Side-chain changes in a nanobody designed against Immunity protein 51

The site on bacterial Immunity protein 51 poses a mixed chemical problem. Its strands present aromatic and aliphatic side chains, while the neighbouring loops and a helix carry acidic ones. A binder has to cover the nonpolar surface without leaving nearby carboxylates short of water or polar partners. All structures and binding effects described here are predicted by computation, and none has been measured in the laboratory.

Target sequence: MDIKDFEAAIKPFFWVKYEDTFSVCLDAGEYKAAIFDTWEEEGIEGVEGNGYDWESLAIGFLAERPALAGEISFDPEAGMFCAYSSNEAALREFILGFKDAFEIKLR

Starting nanobody sequence: QVQLVESGGGLVQAGGSLRLSCAASGRTSSIKRMGWFRQAQGKEREFVATIRLDRGNTYYTNSVKGRFTISRDDATNTVYLQMNSLKPEDTAIYYCAAALRSIFFLALREEGWAYWGQGTQVTVSS

Co-folded model of the target and the binder:
């Protein structure tokens, strides 16, 4: 997959490169994910769909993927989710798999 | 308003060590990240190291990995850069910087930093 097709496939997440490090990020208000509504229904308070909530979702995705989890670091803030790695292939695998996984659950 | 004051620069022989300090004062509760940049004569200022204050996450440019360590004193608003195995190519003015955003990719460019120190000279002789 070339870079243009990849960047299109991961929207609204966006891709950043600097030296040997890559980041994939999301402005938290850009993508309303109904999966967080199920957290509130289960009594989890304070779930707003912010960058920290997206991090929690990503950690859950990686729980069954330990080799991939070891390659990914997170650096969110309230307004933005951010994951980064020096392993480009791992970060690409992460974001494509992560986006696919939560979009399937939203049906 | 935040003020940053660097100290610890100087002249050292190749293979030696120096420890830089950066003391932050003013409205420091708004600072999310601190870091170090350096500028060699005739070159653009370049990223060296950063630490996210609330999580302790660190990142280093490739040329200093394994030799430099950024750390923070929890009791004060002071950040350190321990520089070991110094090389002549490490000669530069070292600048402390503070950012109001914690996001990693913003920390890699000058535009991501709101406050800058005056710089401290590090000279590594061969």
């Amino acid at each position: 997959m070339d870079i243009k097709d990849f960047e299109a496939a991961i929207k609204p997440f966006f891709w950043v490169k600097y030296e040997d490090t890559f980041s994939v990020c999301l402005d938290a208000g850009e993508y309303k994910a109904a999966i967080f509504d199920t957290w509130e229904e289960e009594g989890i308070e304070g779930v707003e769909g912010n960058g920290y909530d997206w991090e929690s979702l990503a950690i859950g995705f990686l729980a069954e993927r330990p080799a991939l989890a070891g390659e990914i670091s997170f650096d969110p803030e309230a307004g933005m989710f951010c994951a980064y790695s020096s392993n480009e292939a791992a970060l690409r695998e992460f974001i494509l798999g992560f986006k696919d996984a939560f979009e399937i659950k939203l049906r | 308003q935040v003020q940053l004051v660097e100290s610890g620069g100087g002249l050292v022989q190749a293979g030696g060590s120096l420890r830089l300090s950066c003391a932050a004062s003013g409205r420091t509760s708004s600072i999310k990240r601190m870091g170090w940049f350096r500028q060699a004569q005739g070159k653009e200022r370049e990223f060296v190291a950063t630490i996210r204050l609330d999580r302790g996450n660190t990142y280093y440019t490739n040329s200093v990995k394994g030799r430099f360590t950024i750390s923070r004193d929890d009791a004060t608003n002071t950040v350190y850069l321990q520089m070991n195995s110094l090389k002549p190519e490490d000669t530069a003015i070292y600048y402390c910087a503070a950012a109001l955003r914690s996001i990693f990719f913003l920390a890699l460019r000058e535009e991501g930093w709101a406050y800058w120190g005056q710089g401290t000279q590090v000279t590594v002789s061969s």

Residues are numbered sequentially along each chain, not by an antibody scheme. Every change is in the binder, and each step is made from, and compared with, the best design so far.

Step 1. L108V, in CDR3, is predicted to be beneficial. Valine rests against the target's Tyr18 as leucine did, and the binder's framework Thr61 gains a hydrogen bond to that tyrosine. The shorter side chain may let nearby residues settle differently, though the contacts do not establish why it helps. The change is kept.

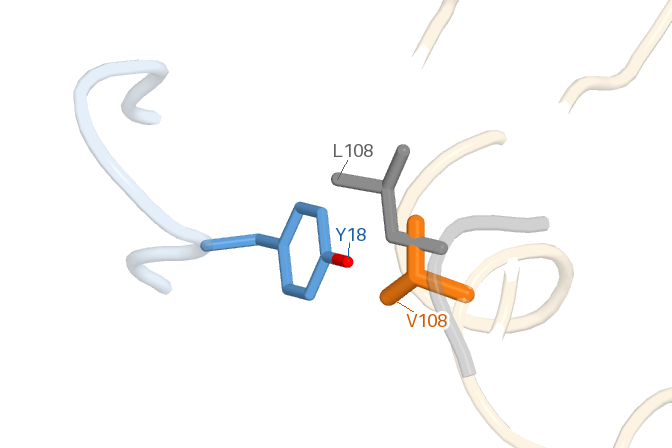
L108V beside the target's Tyr18, with the old side chain in gray, the new one in orange and target residues in blue. Only one of the repeated predictions is pictured each time, with dashes for its possible hydrogen bonds; only those that persist from model to model count as bonds in the text.

Step 2. With S102A and I103A in CDR3, the design is predicted to bind more tightly. Ala102 loses the serine side-chain hydrogen bond to the target's Glu77 but keeps the backbone bond and lies against that residue. Ala103 exchanges isoleucine's packing on the target's Pro76, Glu77 and Met80 for a backbone hydrogen bond to Glu77. The binder's Asn57 now bonds to the target's Asp75, and Phe105 reaches the target's Cys82. Smaller side chains may allow the loop to sit closer, and both changes are carried forward.

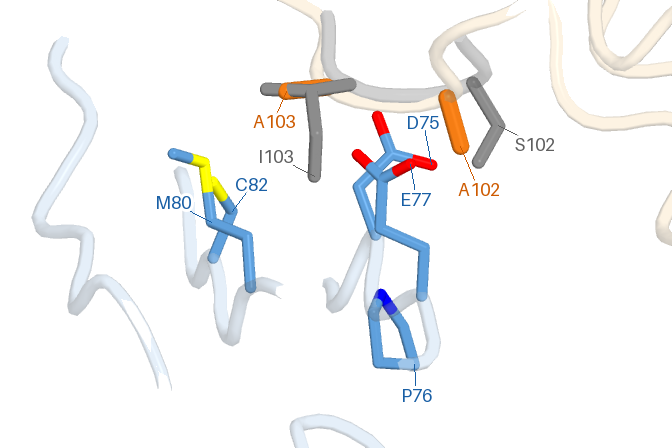
S102A and I103A near the target's Asp75, Pro76, Glu77 and Met80.

Step 3. A103V, F104R and V108F, all in CDR3, are together predicted to be beneficial. Val103 trades its backbone hydrogen bond for packing against the target's Glu77 and Met80. Phe104 lay on the target's Tyr18 and Thr21; arginine instead hydrogen-bonds to Thr21 and lies along the target's Asp75 and Tyr84, keeping the backbone bond to Asp75. Phe108 covers both Tyr18 and Thr21, where valine reached only the tyrosine. Arginine plausibly suits the acidic border while the new ring takes over the nonpolar surface, but no single change can be credited. All three are retained.

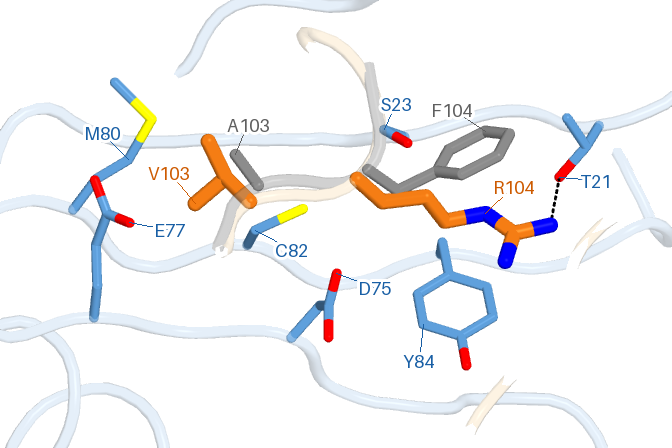
A103V and F104R among the target's Thr21, Asp75, Glu77, Met80 and Tyr84.

Step 4. Combining N57I in CDR2 with R101S in CDR3 is predicted to be strongly deleterious. Asn57 hydrogen-bonded to the target's Asp75, whereas isoleucine only grazes Phe74, Asp75 and Tyr84 there. Arg101 packed against the target's Glu77 and formed a salt bridge with it, and serine offers only a hydrogen bond. Both changes reduce polar pairing with the acidic loop, so either could contribute. Neither is kept.

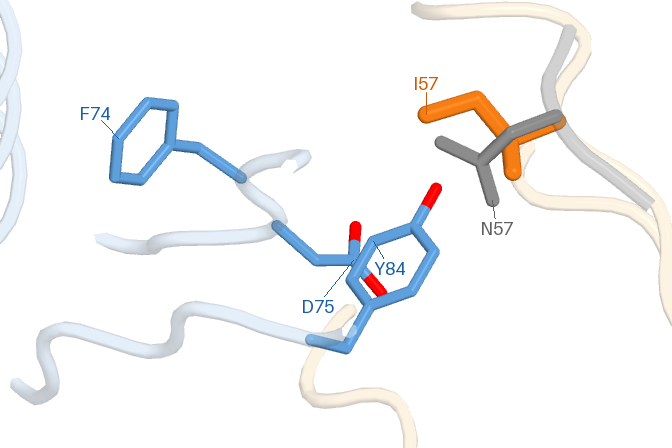
N57I near the target's Phe74, Asp75 and Tyr84.

Step 5. The CDR2 change Y59N gives a design predicted to bind more weakly. Tyrosine lay across the target's Tyr18 and Thr21 and hydrogen-bonded to its Glu19, while asparagine makes no lasting contact. The binder's Phe108 also slips off Thr21. Asparagine probably lacks the reach and flat surface to span these residues, and Tyr59 stays.

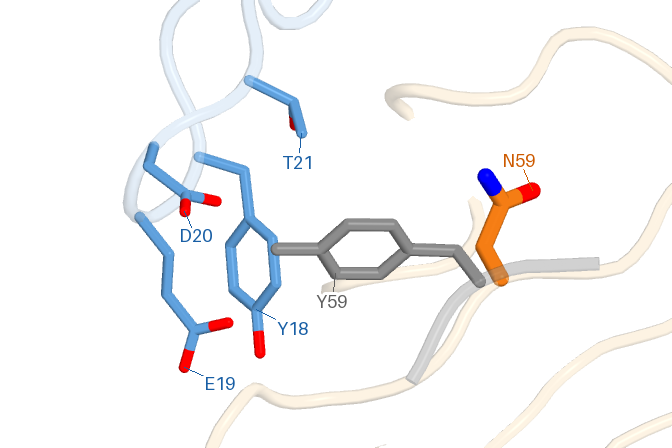
Y59N beside the target's Tyr18, Glu19, Asp20 and Thr21.

Step 6. R52I, in CDR2, is predicted to be highly deleterious, and the complex can no longer be modelled reliably. The binder's Arg52 packed against the target's Asp75, formed a salt bridge with it and hydrogen-bonded to the backbone of Asp75 and Pro76. Isoleucine has neither the charge nor the side-chain donors for this, which suggests that the arginine anchors the binder on this loop. The change is discarded.

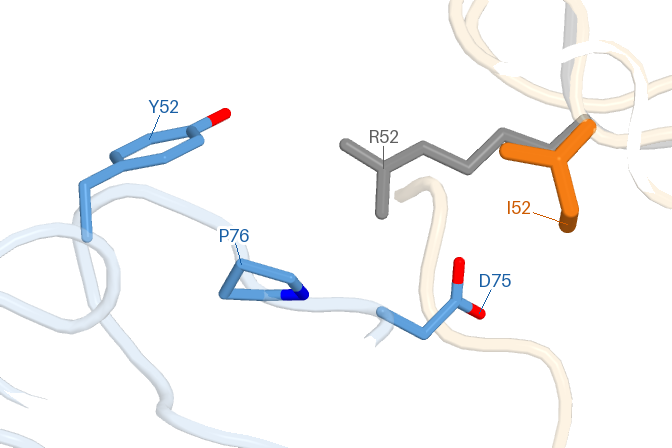
R52I, laid onto the earlier design's pose, near the target's Tyr52, Asp75 and Pro76.

Step 7. The predicted effect of N57E is neutral. Glutamate loses asparagine's hydrogen bond to the target's Asp75 and only brushes its Tyr84. The binder's Arg33 and Arg52 also lose their salt bridges to Asp75, while Val103 and Phe105 gain packing on the target's Cys82. That packing may compensate, but the contacts do not clearly explain why an acid is tolerated so near another. Asn57 is retained.

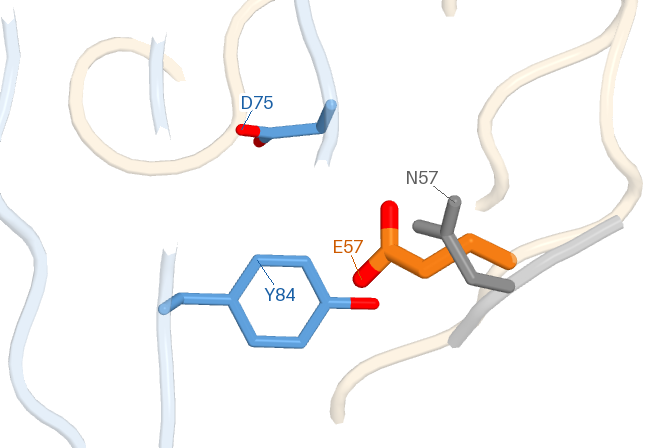
N57E near the target's Asp75 and Tyr84.

Step 8. A design carrying R33L in CDR1, R52S and A102L is predicted to bind far more weakly. No dependable binding mode emerges, so the new residues cannot be assigned contacts. Both arginines had formed salt bridges with the target's Asp75, and Ala102 had bonded through its backbone to the target's Glu77. Since replacing Arg52 alone was very costly in step 6, its loss may be enough here, leaving the other effects unresolved. The set is dropped.

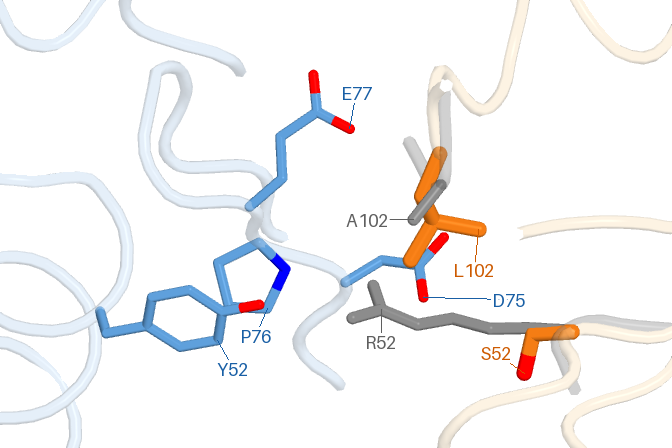
R52S and A102L, laid onto the earlier design's pose, by the target's Tyr52, Asp75, Pro76 and Glu77.

Step 9. D54S and N57I, both in CDR2, are predicted to be neutral as a pair and are not adopted. Neither aspartate nor serine at position 54 holds a contact with the target. Ile57 packs against the target's Asp75 in place of the hydrogen bond, and the binder's Arg104 gains a salt bridge to Asp75, while Arg52 and Arg55 lose some of their hold on that loop. Position 57 thus appears permissive. This points toward R101S as the main cost in step 4, unless D54S compensates here.

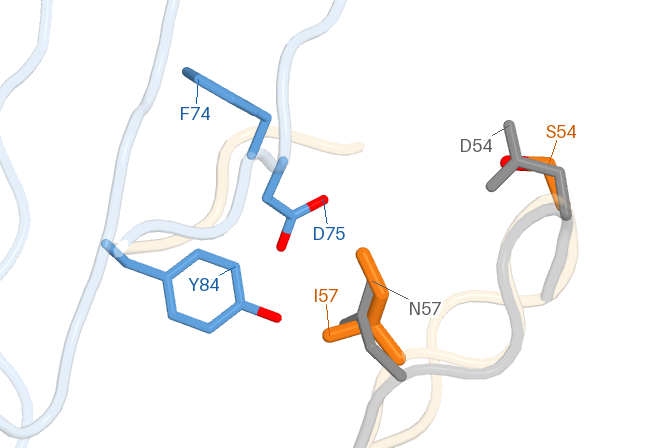
D54S and N57I with the target's Phe74, Asp75 and Tyr84.

Step 10. Y59V, F105T and F108W together lead to weaker predicted binding. Val59 keeps contact with the target's Tyr18 but loses Thr21 and Glu19. Phe105 filled a hydrophobic patch formed by the target's Phe14, Val16, Cys25 and Met80, of which threonine reaches only Val16. Trp108 stays on Tyr18 and shifts from Thr21 to Val16. The larger ring probably cannot make up for the surface uncovered by the smaller residues, and none of the changes is kept.

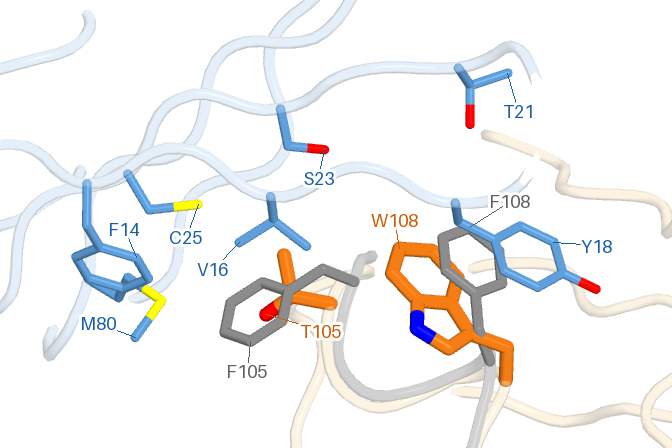
F105T and F108W over the target's Phe14, Val16, Tyr18, Thr21, Cys25 and Met80.

Step 11. The pair R101S and A102S is predicted to be deleterious and is set aside. Ser101 again replaces the salt bridge and packing at the target's Glu77 with a hydrogen bond. Ser102 keeps the backbone bond to Glu77 and adds a bond to the backbone of the target's Pro76. Read with step 4, this suggests that a short neutral donor is a poor substitute for Arg101, although R101S is not tested alone.

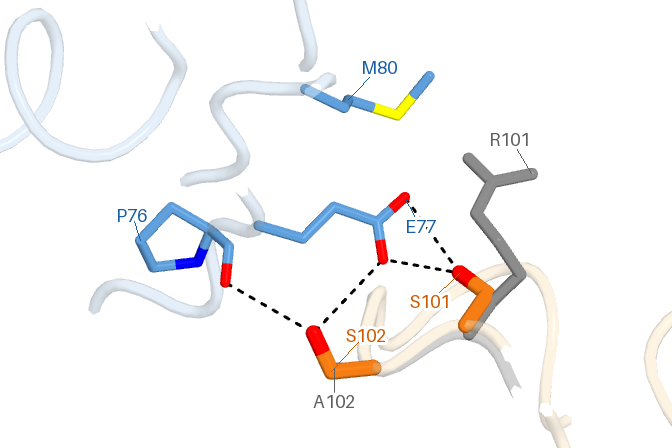
R101S and A102S beside the target's Pro76, Glu77 and Met80.

Step 12. With A102K, F105Y and F108S, binding is predicted to be much weaker, and the binder's placement becomes uncertain. The changes put a long charged residue at the backbone contact with the target's Glu77, add a hydroxyl to the ring in the hydrophobic patch, and remove the ring covering the target's Tyr18 and Thr21. Any of these could be responsible, and all are discarded.

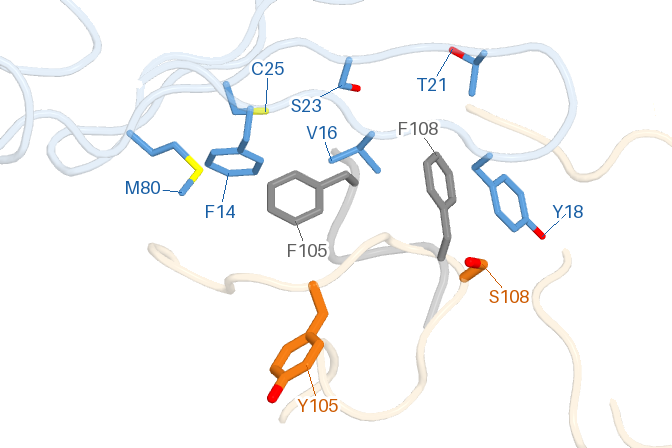
F105Y and F108S, laid onto the earlier design's pose, over the target's Phe14, Val16, Tyr18, Thr21, Cys25 and Met80.

Step 13. Introducing R101Y, A102Y and F105Y is predicted to be strongly deleterious. Tyr101 loses the salt bridge and hardly reaches the target's Glu77, while Tyr102 keeps the backbone bond and packs against that residue. Tyr105 touches the same hydrophobic residues as phenylalanine, although its hydroxyl may be costly to bury. The binder's Arg55 and Asn57 lose hydrogen bonds to the target's Phe74 and Asp75, respectively. Poorer pairing with the acidic loop is a plausible cause, and the design is not pursued.

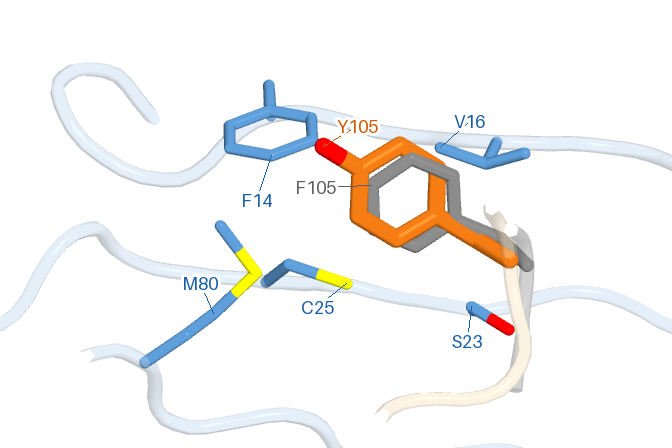
F105Y among the target's Phe14, Val16, Cys25 and Met80.

Step 14. A102K alone is predicted to make binding far weaker. Lysine keeps alanine's backbone bond to the target's Glu77, packs against it and adds a hydrogen bond to the target's Tyr52. Elsewhere, the binder's Asn57 replaces Arg55 in bonding to the target's Phe74 backbone, and Phe108 leaves Thr21. These contacts do not account for so large a penalty. Crowding, or repulsion from the binder's nearby arginines, may contribute, and Ala102 remains.

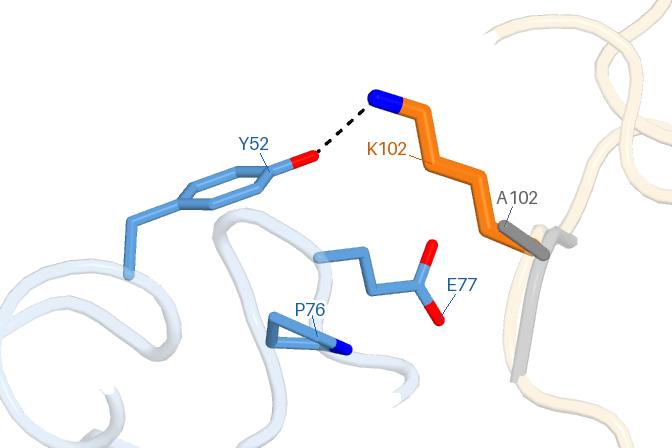
A102K near the target's Tyr52, Pro76 and Glu77.

Step 15. R33H, R55M and R101N are jointly predicted to be highly deleterious, with no reliable model of the complex. These arginines had formed salt bridges with the target's Asp75, Glu55 and Glu77, respectively, and the binder's Arg55 also held the target's Phe74 backbone and Pro76. None of the replacements is dependably positive, so lost charge complementarity is the likely cause. The arginines stay.

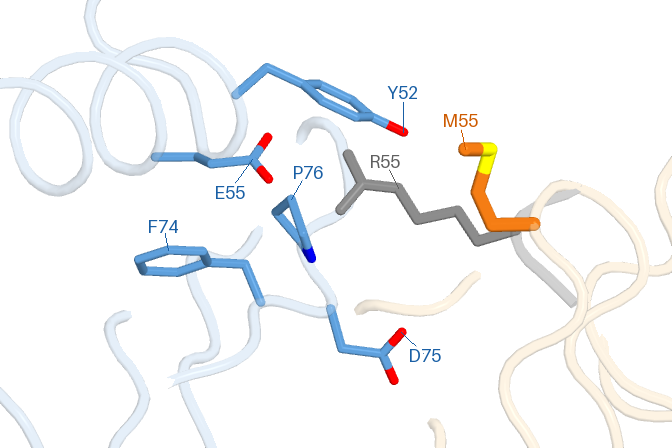
R55M, laid onto the earlier design's pose, near the target's Glu55, Phe74, Asp75 and Pro76.

Step 16. For R52G with Y59R, the prediction is much weaker binding and an ill-defined position on the target. Glycine removes the side chain that gripped the target's Asp75 and Pro76, and arginine replaces the ring lying on its Tyr18 and Thr21. Adding positive charge at position 59 does not appear to make up for removing it at position 52. Both changes are rejected.

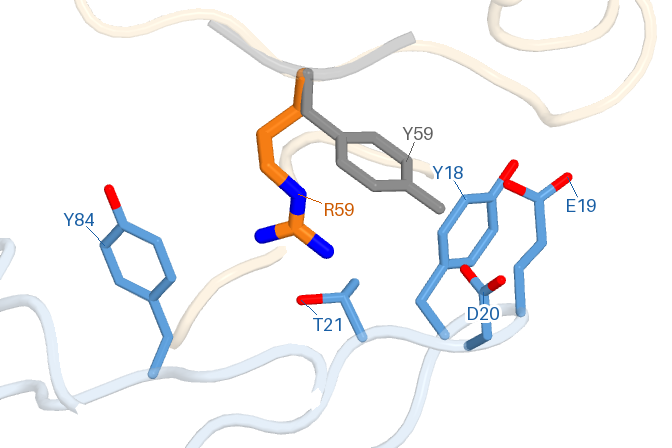
Y59R, laid onto the earlier design's pose, beside the target's Tyr18, Glu19, Asp20 and Thr21.

Step 17. The combination of R55K, R104Q and F105I is predicted to be strongly deleterious. The binder's Lys55 keeps the bond to the target's Phe74 backbone but, despite its charge, loses the salt bridge to the target's Glu55 and the packing on Pro76. Gln104 retains only the backbone bond to the target's Asp75, and Ile105 stays in the hydrophobic patch without reaching the target's Met80. Each replacement does only part of its predecessor's work, and the losses probably accumulate. None is adopted.

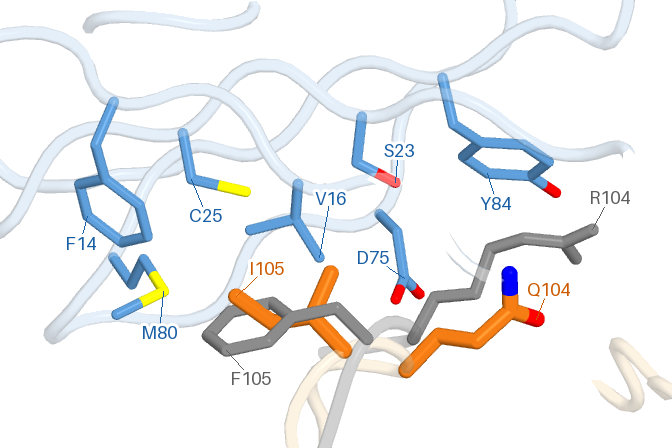
R104Q and F105I among the target's Phe14, Val16, Cys25, Asp75, Met80 and Tyr84.

Step 18. Y59L with A102K is predicted to bind more weakly and is not kept. Leu59 packs on the target's Tyr18 but gives up Thr21 and the hydrogen bond to Glu19. Lys102 makes the same contacts as in step 14, and the binder's Phe108 moves from the target's Thr21 to Val16. The penalty is smaller than for A102K alone, a difference the contacts leave unexplained.

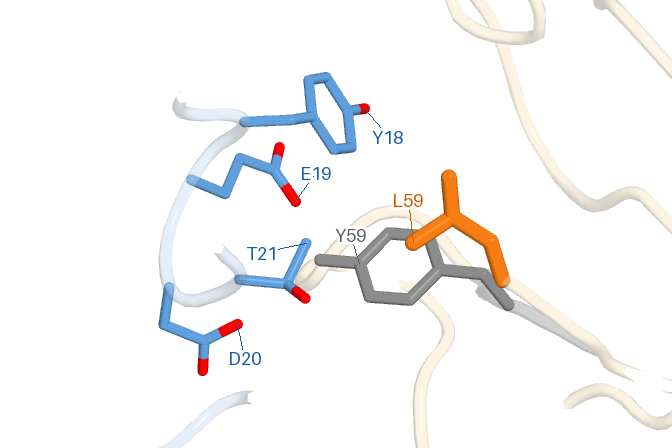
Y59L beside the target's Tyr18, Glu19, Asp20 and Thr21.

The best design overall comes from step 3 and differs from the start by S102A, I103V, F104R and L108F. It is predicted to bind far more tightly than the starting nanobody, with a confidently modelled interface.

Final nanobody sequence: QVQLVESGGGLVQAGGSLRLSCAASGRTSSIKRMGWFRQAQGKEREFVATIRLDRGNTYYTNSVKGRFTISRDDATNTVYLQMNSLKPEDTAIYYCAAALRAVRFLAFREEGWAYWGQGTQVTVSS

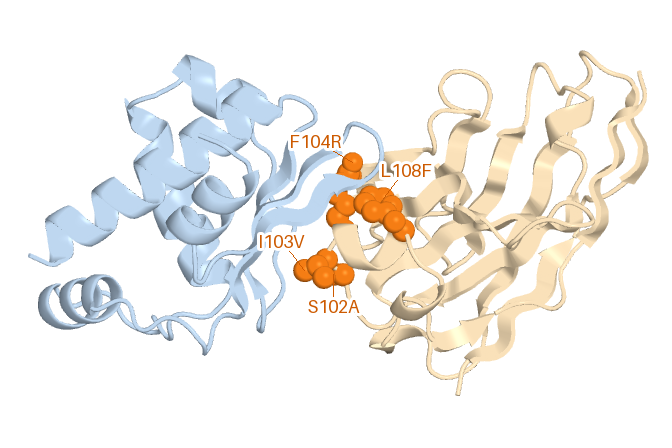
The final complex, with the target in pale blue, the binder in pale orange and side chains that differ from the start as orange spheres.

Against this target, the predictions favor arginines along the acidic surface. The binder's Arg52, on the target's Asp75 and Pro76, has the clearest support. Combined changes also support Arg33 at the target's Asp75, Arg55 at its Glu55, Arg101 at its Glu77 and Arg104 among its Thr21, Asp75 and Tyr84. On the strands, the favored binder residues are aromatic: Phe105 in the hydrophobic patch, and Tyr59 and Phe108 over the target's Tyr18 and Thr21, with Tyr59 also bonding to Glu19. Position 102 does best with a small residue such as alanine, position 103 accommodates valine against the target's Met80, and position 57 is comparatively tolerant. The predictions argue against removing the arginines, shrinking Tyr59, making Phe105 smaller or more polar, and placing lysine at position 102, even with an acid close by.